A binder for the DUF4160 domain-containing protein faced a mixed chemical problem. The site consisted mostly of loops beside a short stretch of strand, with hydrophobic side chains lying among aspartates and glycines. Covering such a surface means shielding its nonpolar groups from water without leaving charges or backbone groups unpaired. The structures and binding effects described here, however plausible, were computed and not measured.

Target sequence: MGRRRVRRLTVASDRYLWSVSPNDTAPAVHLRKEGSRGELVVTFELGPGRFGPDGLLPSGMLMRTDGQVLNLNEPGVVRALLDQALAGGWAADDPTRTTLDGWDFFDAASIRP

Starting binder: SKKLMKELKKLSKKHAKIRASVEANPGLKGSEKNLKLYKKYVDKLLAMYAAASESEKPAVMKVLSAFMDDFRELKKRIKAIKAAQ

In silico complex, binder last:
């Protein structure tokens, strides 16, 4: 398995660095605003009806029993997660690690025109 | 669509047979064999899901999710058996 790649995401004039951490029990997206010290971790705890890689799905893929699918490697998905976190009050300049339950954002991230 | 529903019934029967095998063969060797069988059919069901129409997807997901739940449970058991060695 390869090392996590850090990728960039531009939102207006702001740049964010992001990566996907492959975890057998809780895949996650890590985000940080470039030039800021805060870290955002959006986690997806696996369990009944909440499926992910764990030997089943390709890396980055999540699925619910209602049939909705999310690919954490897609920048559009990561952008939607970021938008939800910011709307919920995540402060990128706060030098702390904020961990959020990504399943709360699943619907918003999976419905992308 | 009748073809798809017939295939899903066949897969549901296969699922029941694998569950019976898991109960009958609970050791490490049997469990690893049955885990591979679950994975085989999960891969098939994922392909069926991708090819299914929006109206067909719920029926495929019902069978698919049953296989995926049992895969995860059996994987947990294998991990526990290995940890006890």
């Amino acid at each position: 398995m390869g090392r996590r790649r850090v990728r960039r995401l531009t939102v207006a004039s702001d740049r964010y660095l992001w990566s996907v951490s492959p975890n057998d029990t809780a895949p996650a997206v890590h985000l940080r605003k470039e030039g800021s010290r805060g870290e955002l971790v959006v986690t997806f705890e696996l369990g009944p009806g909440r499926f992910g890689p764990d030997g089943l799905l390709p890396s980055g893929m999540l699925m619910r029993t209602d049939g909705q699918v999310l690919n954490l490697n897609e920048p559009g998905v990561v952008r939607a997660l970021l938008d939800q976190a910011l709307a919920g009050g995540w402060a990128a300049d706060d030098p702390t690690r904020t961990t959020l339950d990504g399943w709360d954002f699943f619907d918003a991230a999976s419905i992308r025109p | 669509s009748k073809k798809l529903m017939k295939e899903l019934k066949k897969l549901s029967k296969k699922h029941a047979k694998i569950r019976a095998s898991v109960e009958a063969n609970p050791g490490l060797k049997g469990s690893e064999k049955n885990l591979k069988l679950y994975k085989k059919y999960v891969d098939k069901l994922l392909a069926m899901y991708a090819a299914a129409s929006e109206s067909e997807k719920p029926a495929v997901m019902k069978v698919l999710s049953a296989f995926m739940d049992d895969f995860r449970e059996l994987k947990k058991r294998i991990k526990a058996i290995k940890a006890a060695q």

The binder met the site with its second and third helices. Each trial edited the incumbent, the best design up to that point.

Trial 1 changed binder leucine 64 to tryptophan and methionine 68 to valine, and predicted association was strongly disfavored relative to the incumbent. On the third helix, Met68 had rested against target Phe51 and Leu56, while Leu64 had no lasting contact. The variant could not be placed reliably. A short, branched valine may have failed to reach those residues, though the bulky tryptophan could also have interfered.

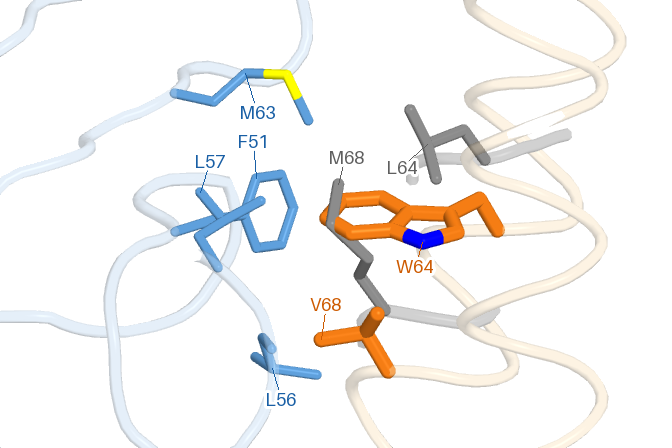
Methionine 68 to valine and leucine 64 to tryptophan, with old side chains gray, new ones orange, and target Phe51, Leu56, Leu57 and Met63 blue. Throughout, dashed lines are the polar contacts of just the one model drawn; the text goes by what most predictions agree on, which may be fewer bonds.

Trial 2 changed tyrosine 49 and lysine 75 to glutamate, and the computed verdict was severely detrimental. Tyr49, on the second helix, had only grazed target Gly67, but Lys75, on the third, had held target Asp54 by a salt bridge and a backbone hydrogen bond. No dependable complex emerged, plausibly because Glu75 replaced an attraction with two opposing negative charges.

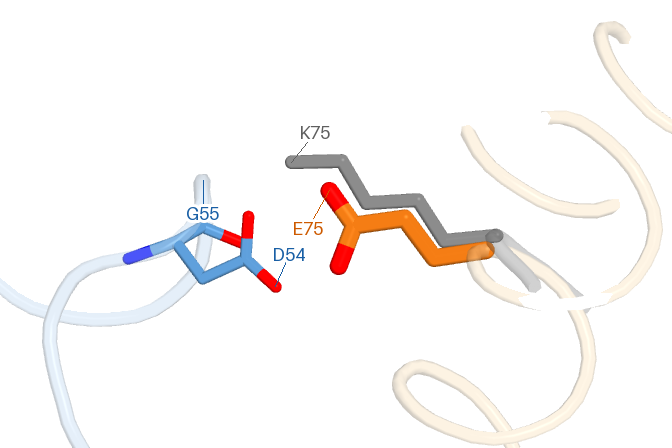
Lysine 75 to glutamate, beside target Asp54 and Gly55.

In trial 3, the variant with phenylalanine 71 to methionine and lysine 75 to leucine showed much poorer predicted binding. Phe71, on the third helix, had covered target Gly55 and Leu56. The new arrangement was uncertain, but methionine lacks a flat ring to lay against glycine, and leucine cannot form a salt bridge.

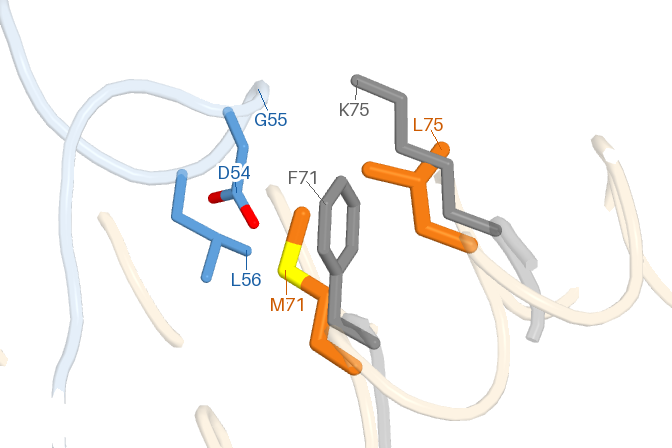
Phenylalanine 71 to methionine and lysine 75 to leucine, with target Asp54, Gly55 and Leu56.

Trial 4, lysine 39 to arginine with phenylalanine 71 to tyrosine, was expected to come out behind the incumbent. Lys39, on the second helix, had brushed the same target Gly55 and Leu56 that Phe71 covered. Although both edits were conservative, the binder's position became unclear. Burying the tyrosine hydroxyl was one possible cost.

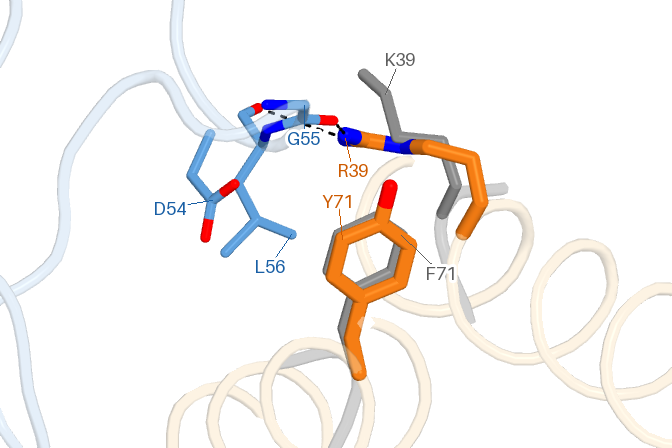
Phenylalanine 71 to tyrosine and lysine 39 to arginine, near target Asp54, Gly55 and Leu56.

With leucine 64 to arginine and methionine 68 to serine, in trial 5, modelled association was heavily disfavored. There was no trustworthy structure to inspect, but a small polar serine would presumably have left target Phe51 and Leu56 less well covered. The effect of the added charge could not be separated out.

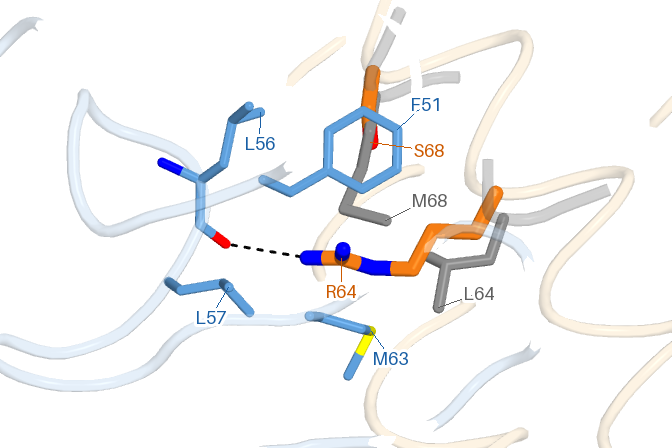
Methionine 68 to serine and leucine 64 to arginine, with target Phe51, Leu56, Leu57 and Met63.

Trial 6 combined valine 42 to isoleucine with phenylalanine 71 to asparagine, and the predicted effect was detrimental. Val42, on the second helix, had shared target Leu56 with Phe71. The new contacts were unresolved, although a small amide seemed a poor substitute for a ring against leucine.

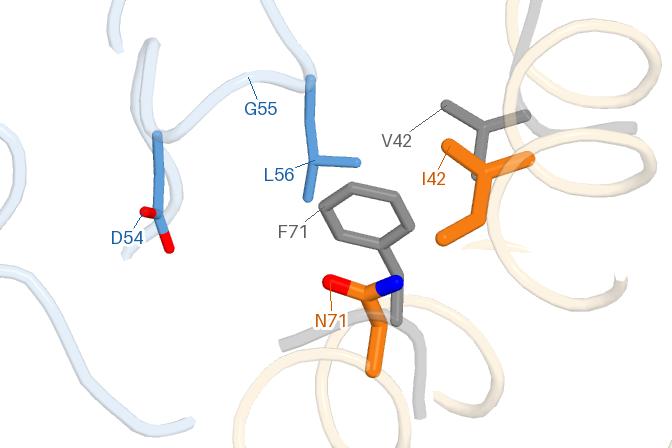
Phenylalanine 71 to asparagine and valine 42 to isoleucine, near target Asp54, Gly55 and Leu56.

In trial 7, valine 42 to isoleucine with arginine 72 to proline gave poorer computed binding. Ile42 still lay against target Leu56. Arg72 had leaned on target Leu46 and formed a salt bridge with Asp54, whereas Pro72 scarcely reached the aspartate. These losses probably mattered, and proline may also have strained the third helix.

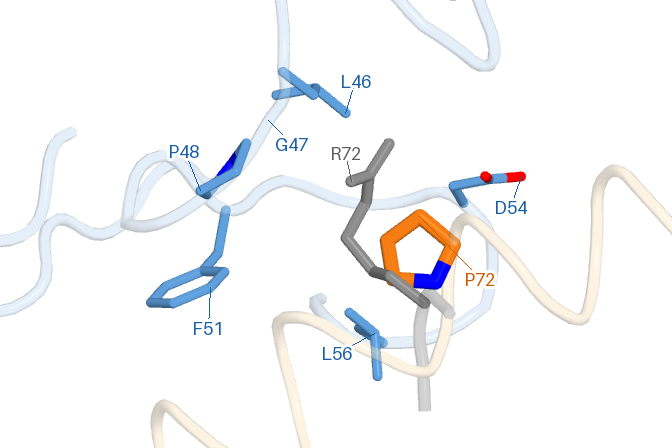
Arginine 72 to proline, among target Leu46, Phe51, Asp54 and Leu56.

Trial 8, lysine 39 to glutamate with methionine 68 to alanine, was predicted to fall far behind the incumbent. No clear binding geometry was found. Like valine and serine before it, alanine shortened side chain 68, which suggested a need for nonpolar reach there, although each had come with a second edit.

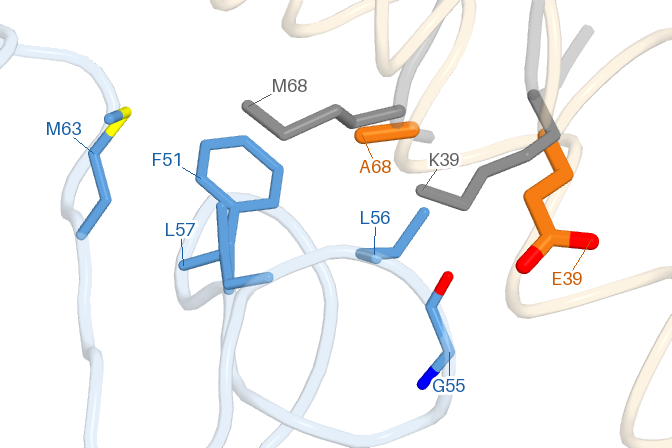
Methionine 68 to alanine and lysine 39 to glutamate, with target Phe51, Gly55, Leu56 and Met63.

For the binder carrying aspartate 43 to isoleucine and phenylalanine 71 to leucine, in trial 9, computed association was strongly disfavored. Asp43, on the second helix, had made no persistent target contact. The variant's placement was doubtful, but the results with leucine and methionine suggested that hydrophobicity alone could not replace the shape of Phe71.

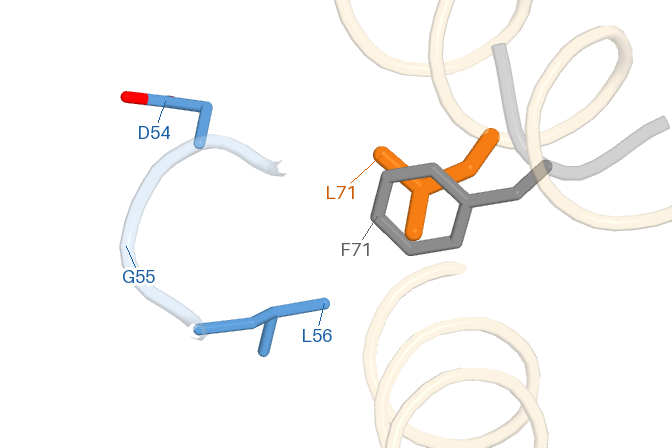
Phenylalanine 71 to leucine, beside target Asp54, Gly55 and Leu56.

Trial 10 changed aspartate 69 to glycine and arginine 72 to leucine, and the modelled verdict was detrimental. Asp69 had rested on target Phe51, and Arg72 had paired with target Asp54. Without a reliable complex the cause remained conjectural: glycine may have loosened the third helix, and leucine offered the target loop no polar group.

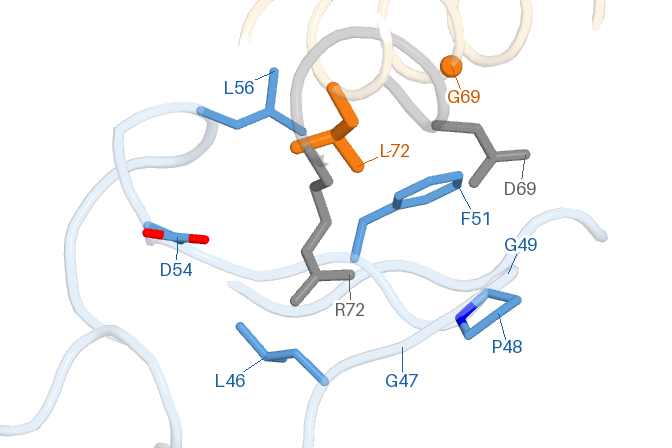
Arginine 72 to leucine and aspartate 69 to glycine, with target Leu46, Gly49, Phe51 and Asp54.

In trial 11, tyrosine 49 to phenylalanine with leucine 64 to alanine showed better predicted binding. Phe49 settled against target Gly67, which tyrosine had only skimmed, perhaps because a ring without a hydroxyl was easier to bury. Ala64, like leucine, made no steady contact, and binder Leu46 lost touch with target Leu57. Neither edit could be credited alone, and both passed into the new incumbent.

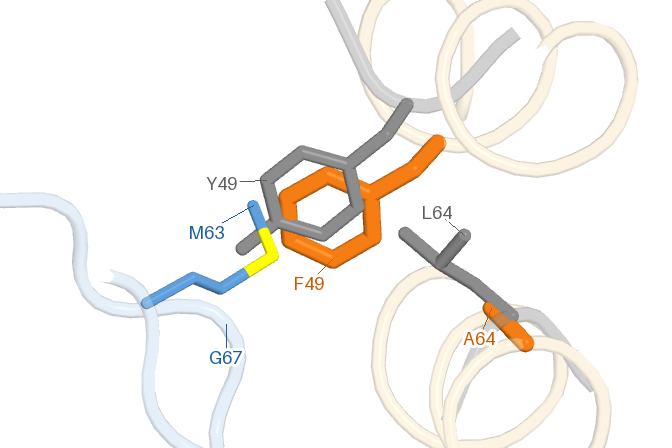
Tyrosine 49 to phenylalanine and leucine 64 to alanine, near target Met63 and Gly67.

Trial 12, binder leucine 46 to alanine with arginine 72 to aspartate, was expected to trail the incumbent by a wide margin. That second-helix leucine had touched target Met63, while Arg72 in this incumbent lay against target Leu46 and Gly47. The variant had no well-defined placement. Alanine probably gave up packing, and Asp72 may have been repelled by target Asp54.

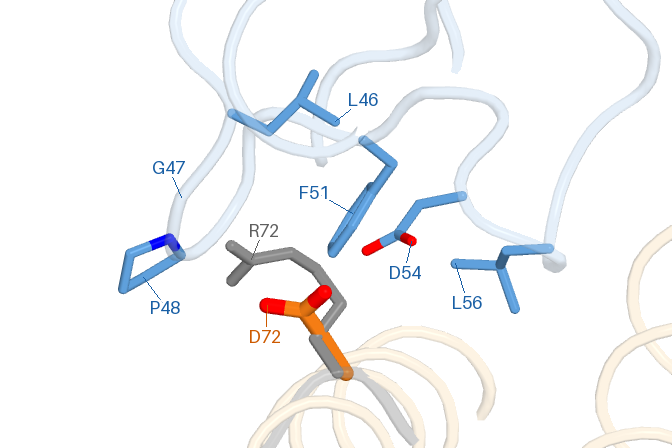
Arginine 72 to aspartate, overlaid on the earlier design's pose, with target Leu46, Gly47, Phe51 and Asp54.

With arginine 72 to glutamine and lysine 75 to arginine, in trial 13, predicted association was strongly favored over the incumbent. Where arginine had leaned on target Leu46 and Gly47, Gln72 hydrogen bonded to the backbone of target Gly47, Arg50 and Gly52 and nestled against Phe51 and Leu56. An amide both donates and accepts hydrogen bonds, which probably suited the accessible backbone of this glycine-rich loop.

Arg75 kept the packing, salt bridge and backbone hydrogen bond that lysine had made with target Asp54. Elsewhere, binder Met61, Ser65 and Met68 gained contacts with target Asp66, Thr65 and Met63, respectively. The contacts pointed toward glutamine, but its contribution was not isolated. Both edits were carried forward.

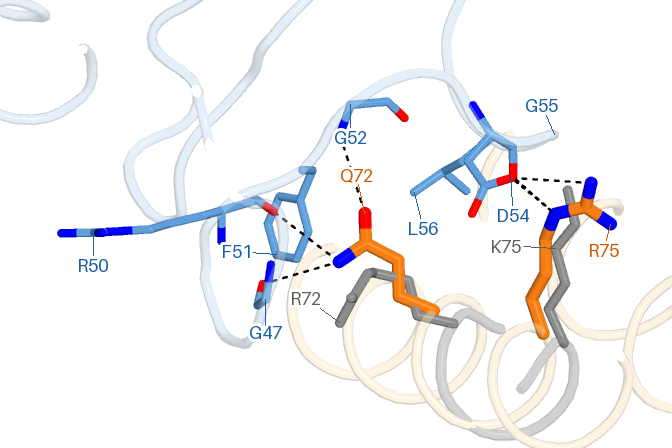
Arginine 72 to glutamine and lysine 75 to arginine, with target Gly47, Arg50, Phe51, Gly52 and Asp54.

Trial 14 changed binder leucine 46 to serine and arginine 75 back to lysine, and the computed effect was detrimental. Lys75 made the same kinds of contact with target Asp54 as arginine had. Ser46, however, no longer held target Met63, and binder Phe49 lost target Gly67. Weaker packing along the strand seemed the likelier cause, though an advantage for arginine remained possible.

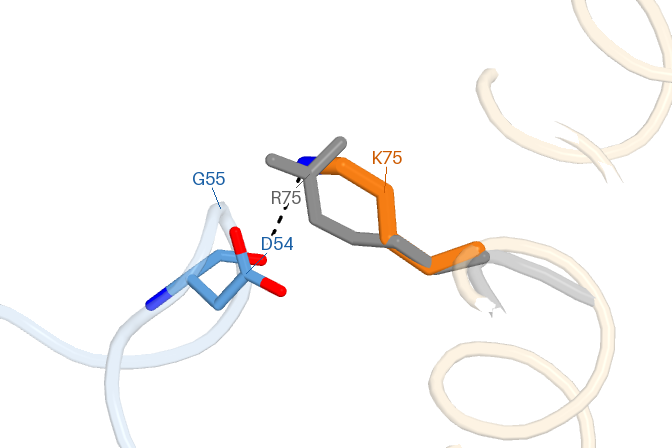
Arginine 75 to lysine, beside target Asp54 and Gly55.

In trial 15, valine 42 to threonine with methionine 61 to phenylalanine showed poorer modelled binding. Thr42 still met target Leu56. On the third helix, Met61 had spanned target Met63, Thr65, Asp66 and Gly67; the ring dropped Asp66 and added Phe51 and Arg64. Binder Ser65 and Met68 lost target Thr65 and Met63, respectively, and Lys39 exchanged packing against target Leu56 for a hydrogen bond to its backbone. The rigid ring may have displaced its neighbors, or threonine's hydroxyl may have sat poorly against leucine.

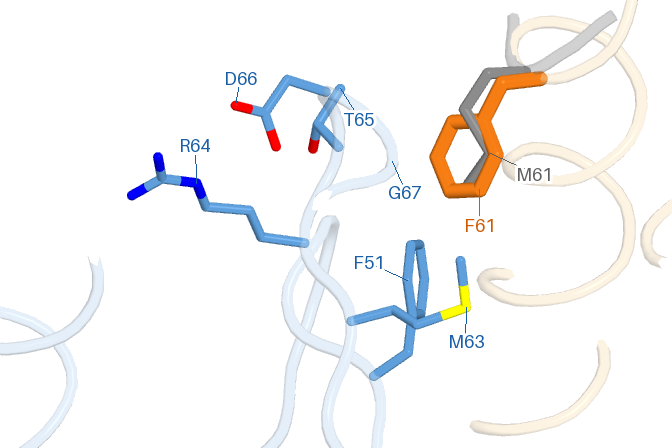
Methionine 61 to phenylalanine, with target Phe51 and Met63 through Gly67.

Trial 16, aspartate 69 to glutamate with glutamine 72 to tyrosine, was predicted to come out far behind the incumbent. Glu69 retained aspartate's contacts with target Phe51 and the Gly49 backbone, and added Pro48. Tyr72 touched target Leu46, Phe51 and Leu56 and bonded to the backbone of Gly52 and Pro53, but gave up the bonds to Gly47 and Arg50. Binder Lys39 gained a backbone bond to target Leu56, while Met61 lost target Asp66, Ser65 lost target Thr65, and Lys79 lost its salt bridge to target Asp24. The larger ring plausibly fitted the loop at the expense of the wider interface.

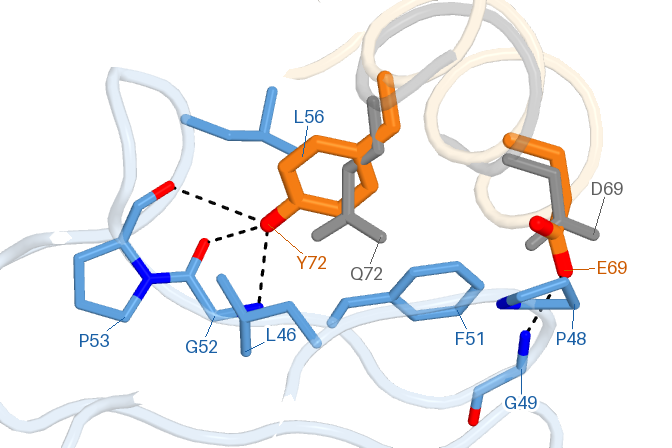
Glutamine 72 to tyrosine and aspartate 69 to glutamate, with target Pro48, Gly49, Phe51, Gly52 and Pro53.

The best design was therefore that of trial 13, carrying tyrosine 49 to phenylalanine, leucine 64 to alanine, arginine 72 to glutamine and lysine 75 to arginine. Its predicted binding was far better than that of the starting binder, and its interface was modelled with confidence.

Final binder: SKKLMKELKKLSKKHAKIRASVEANPGLKGSEKNLKLYKKYVDKLLAMFAAASESEKPAVMKVASAFMDDFQELRKRIKAIKAAQ

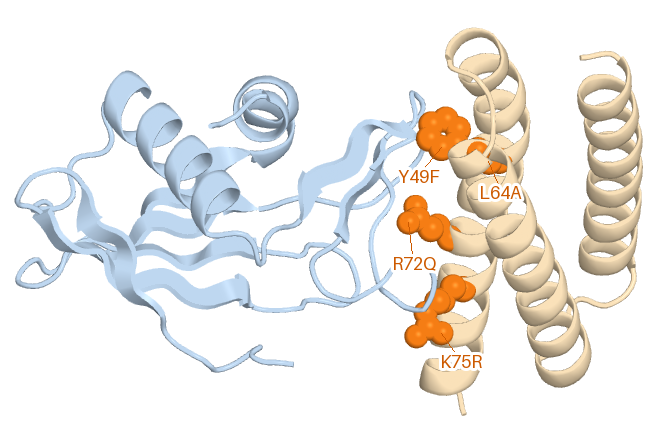
The final complex, with the target pale blue, the binder pale orange, and side chains that differ from the start as orange spheres.

For this target, the predictions favored a nonpolar face joined to well-placed polar groups. Binder Met68 and Phe71 supplied a long flexible chain and a plain aromatic ring over target Phe51, Gly55 and Leu56, supported by binder Val42 and Lys39. Hydrophobic binder Leu46, Phe49 and Met61 covered the target from Met63 to Gly67, while a small alanine sufficed at position 64. Among the binder's polar groups, the amide of Gln72 and the carboxylate of Asp69 engaged the loop backbone, and positive charges at 75 and 79 met target Asp54, with Lys79 also reaching target Asp24.

The predictions disfavored designs that shortened binder side chain 46 or 68, replaced Phe71, put a ring at 61, removed the positive charge at 75, or placed proline, leucine, aspartate or tyrosine at 72. Because the edits always came in pairs, each of these preferences remained an inference.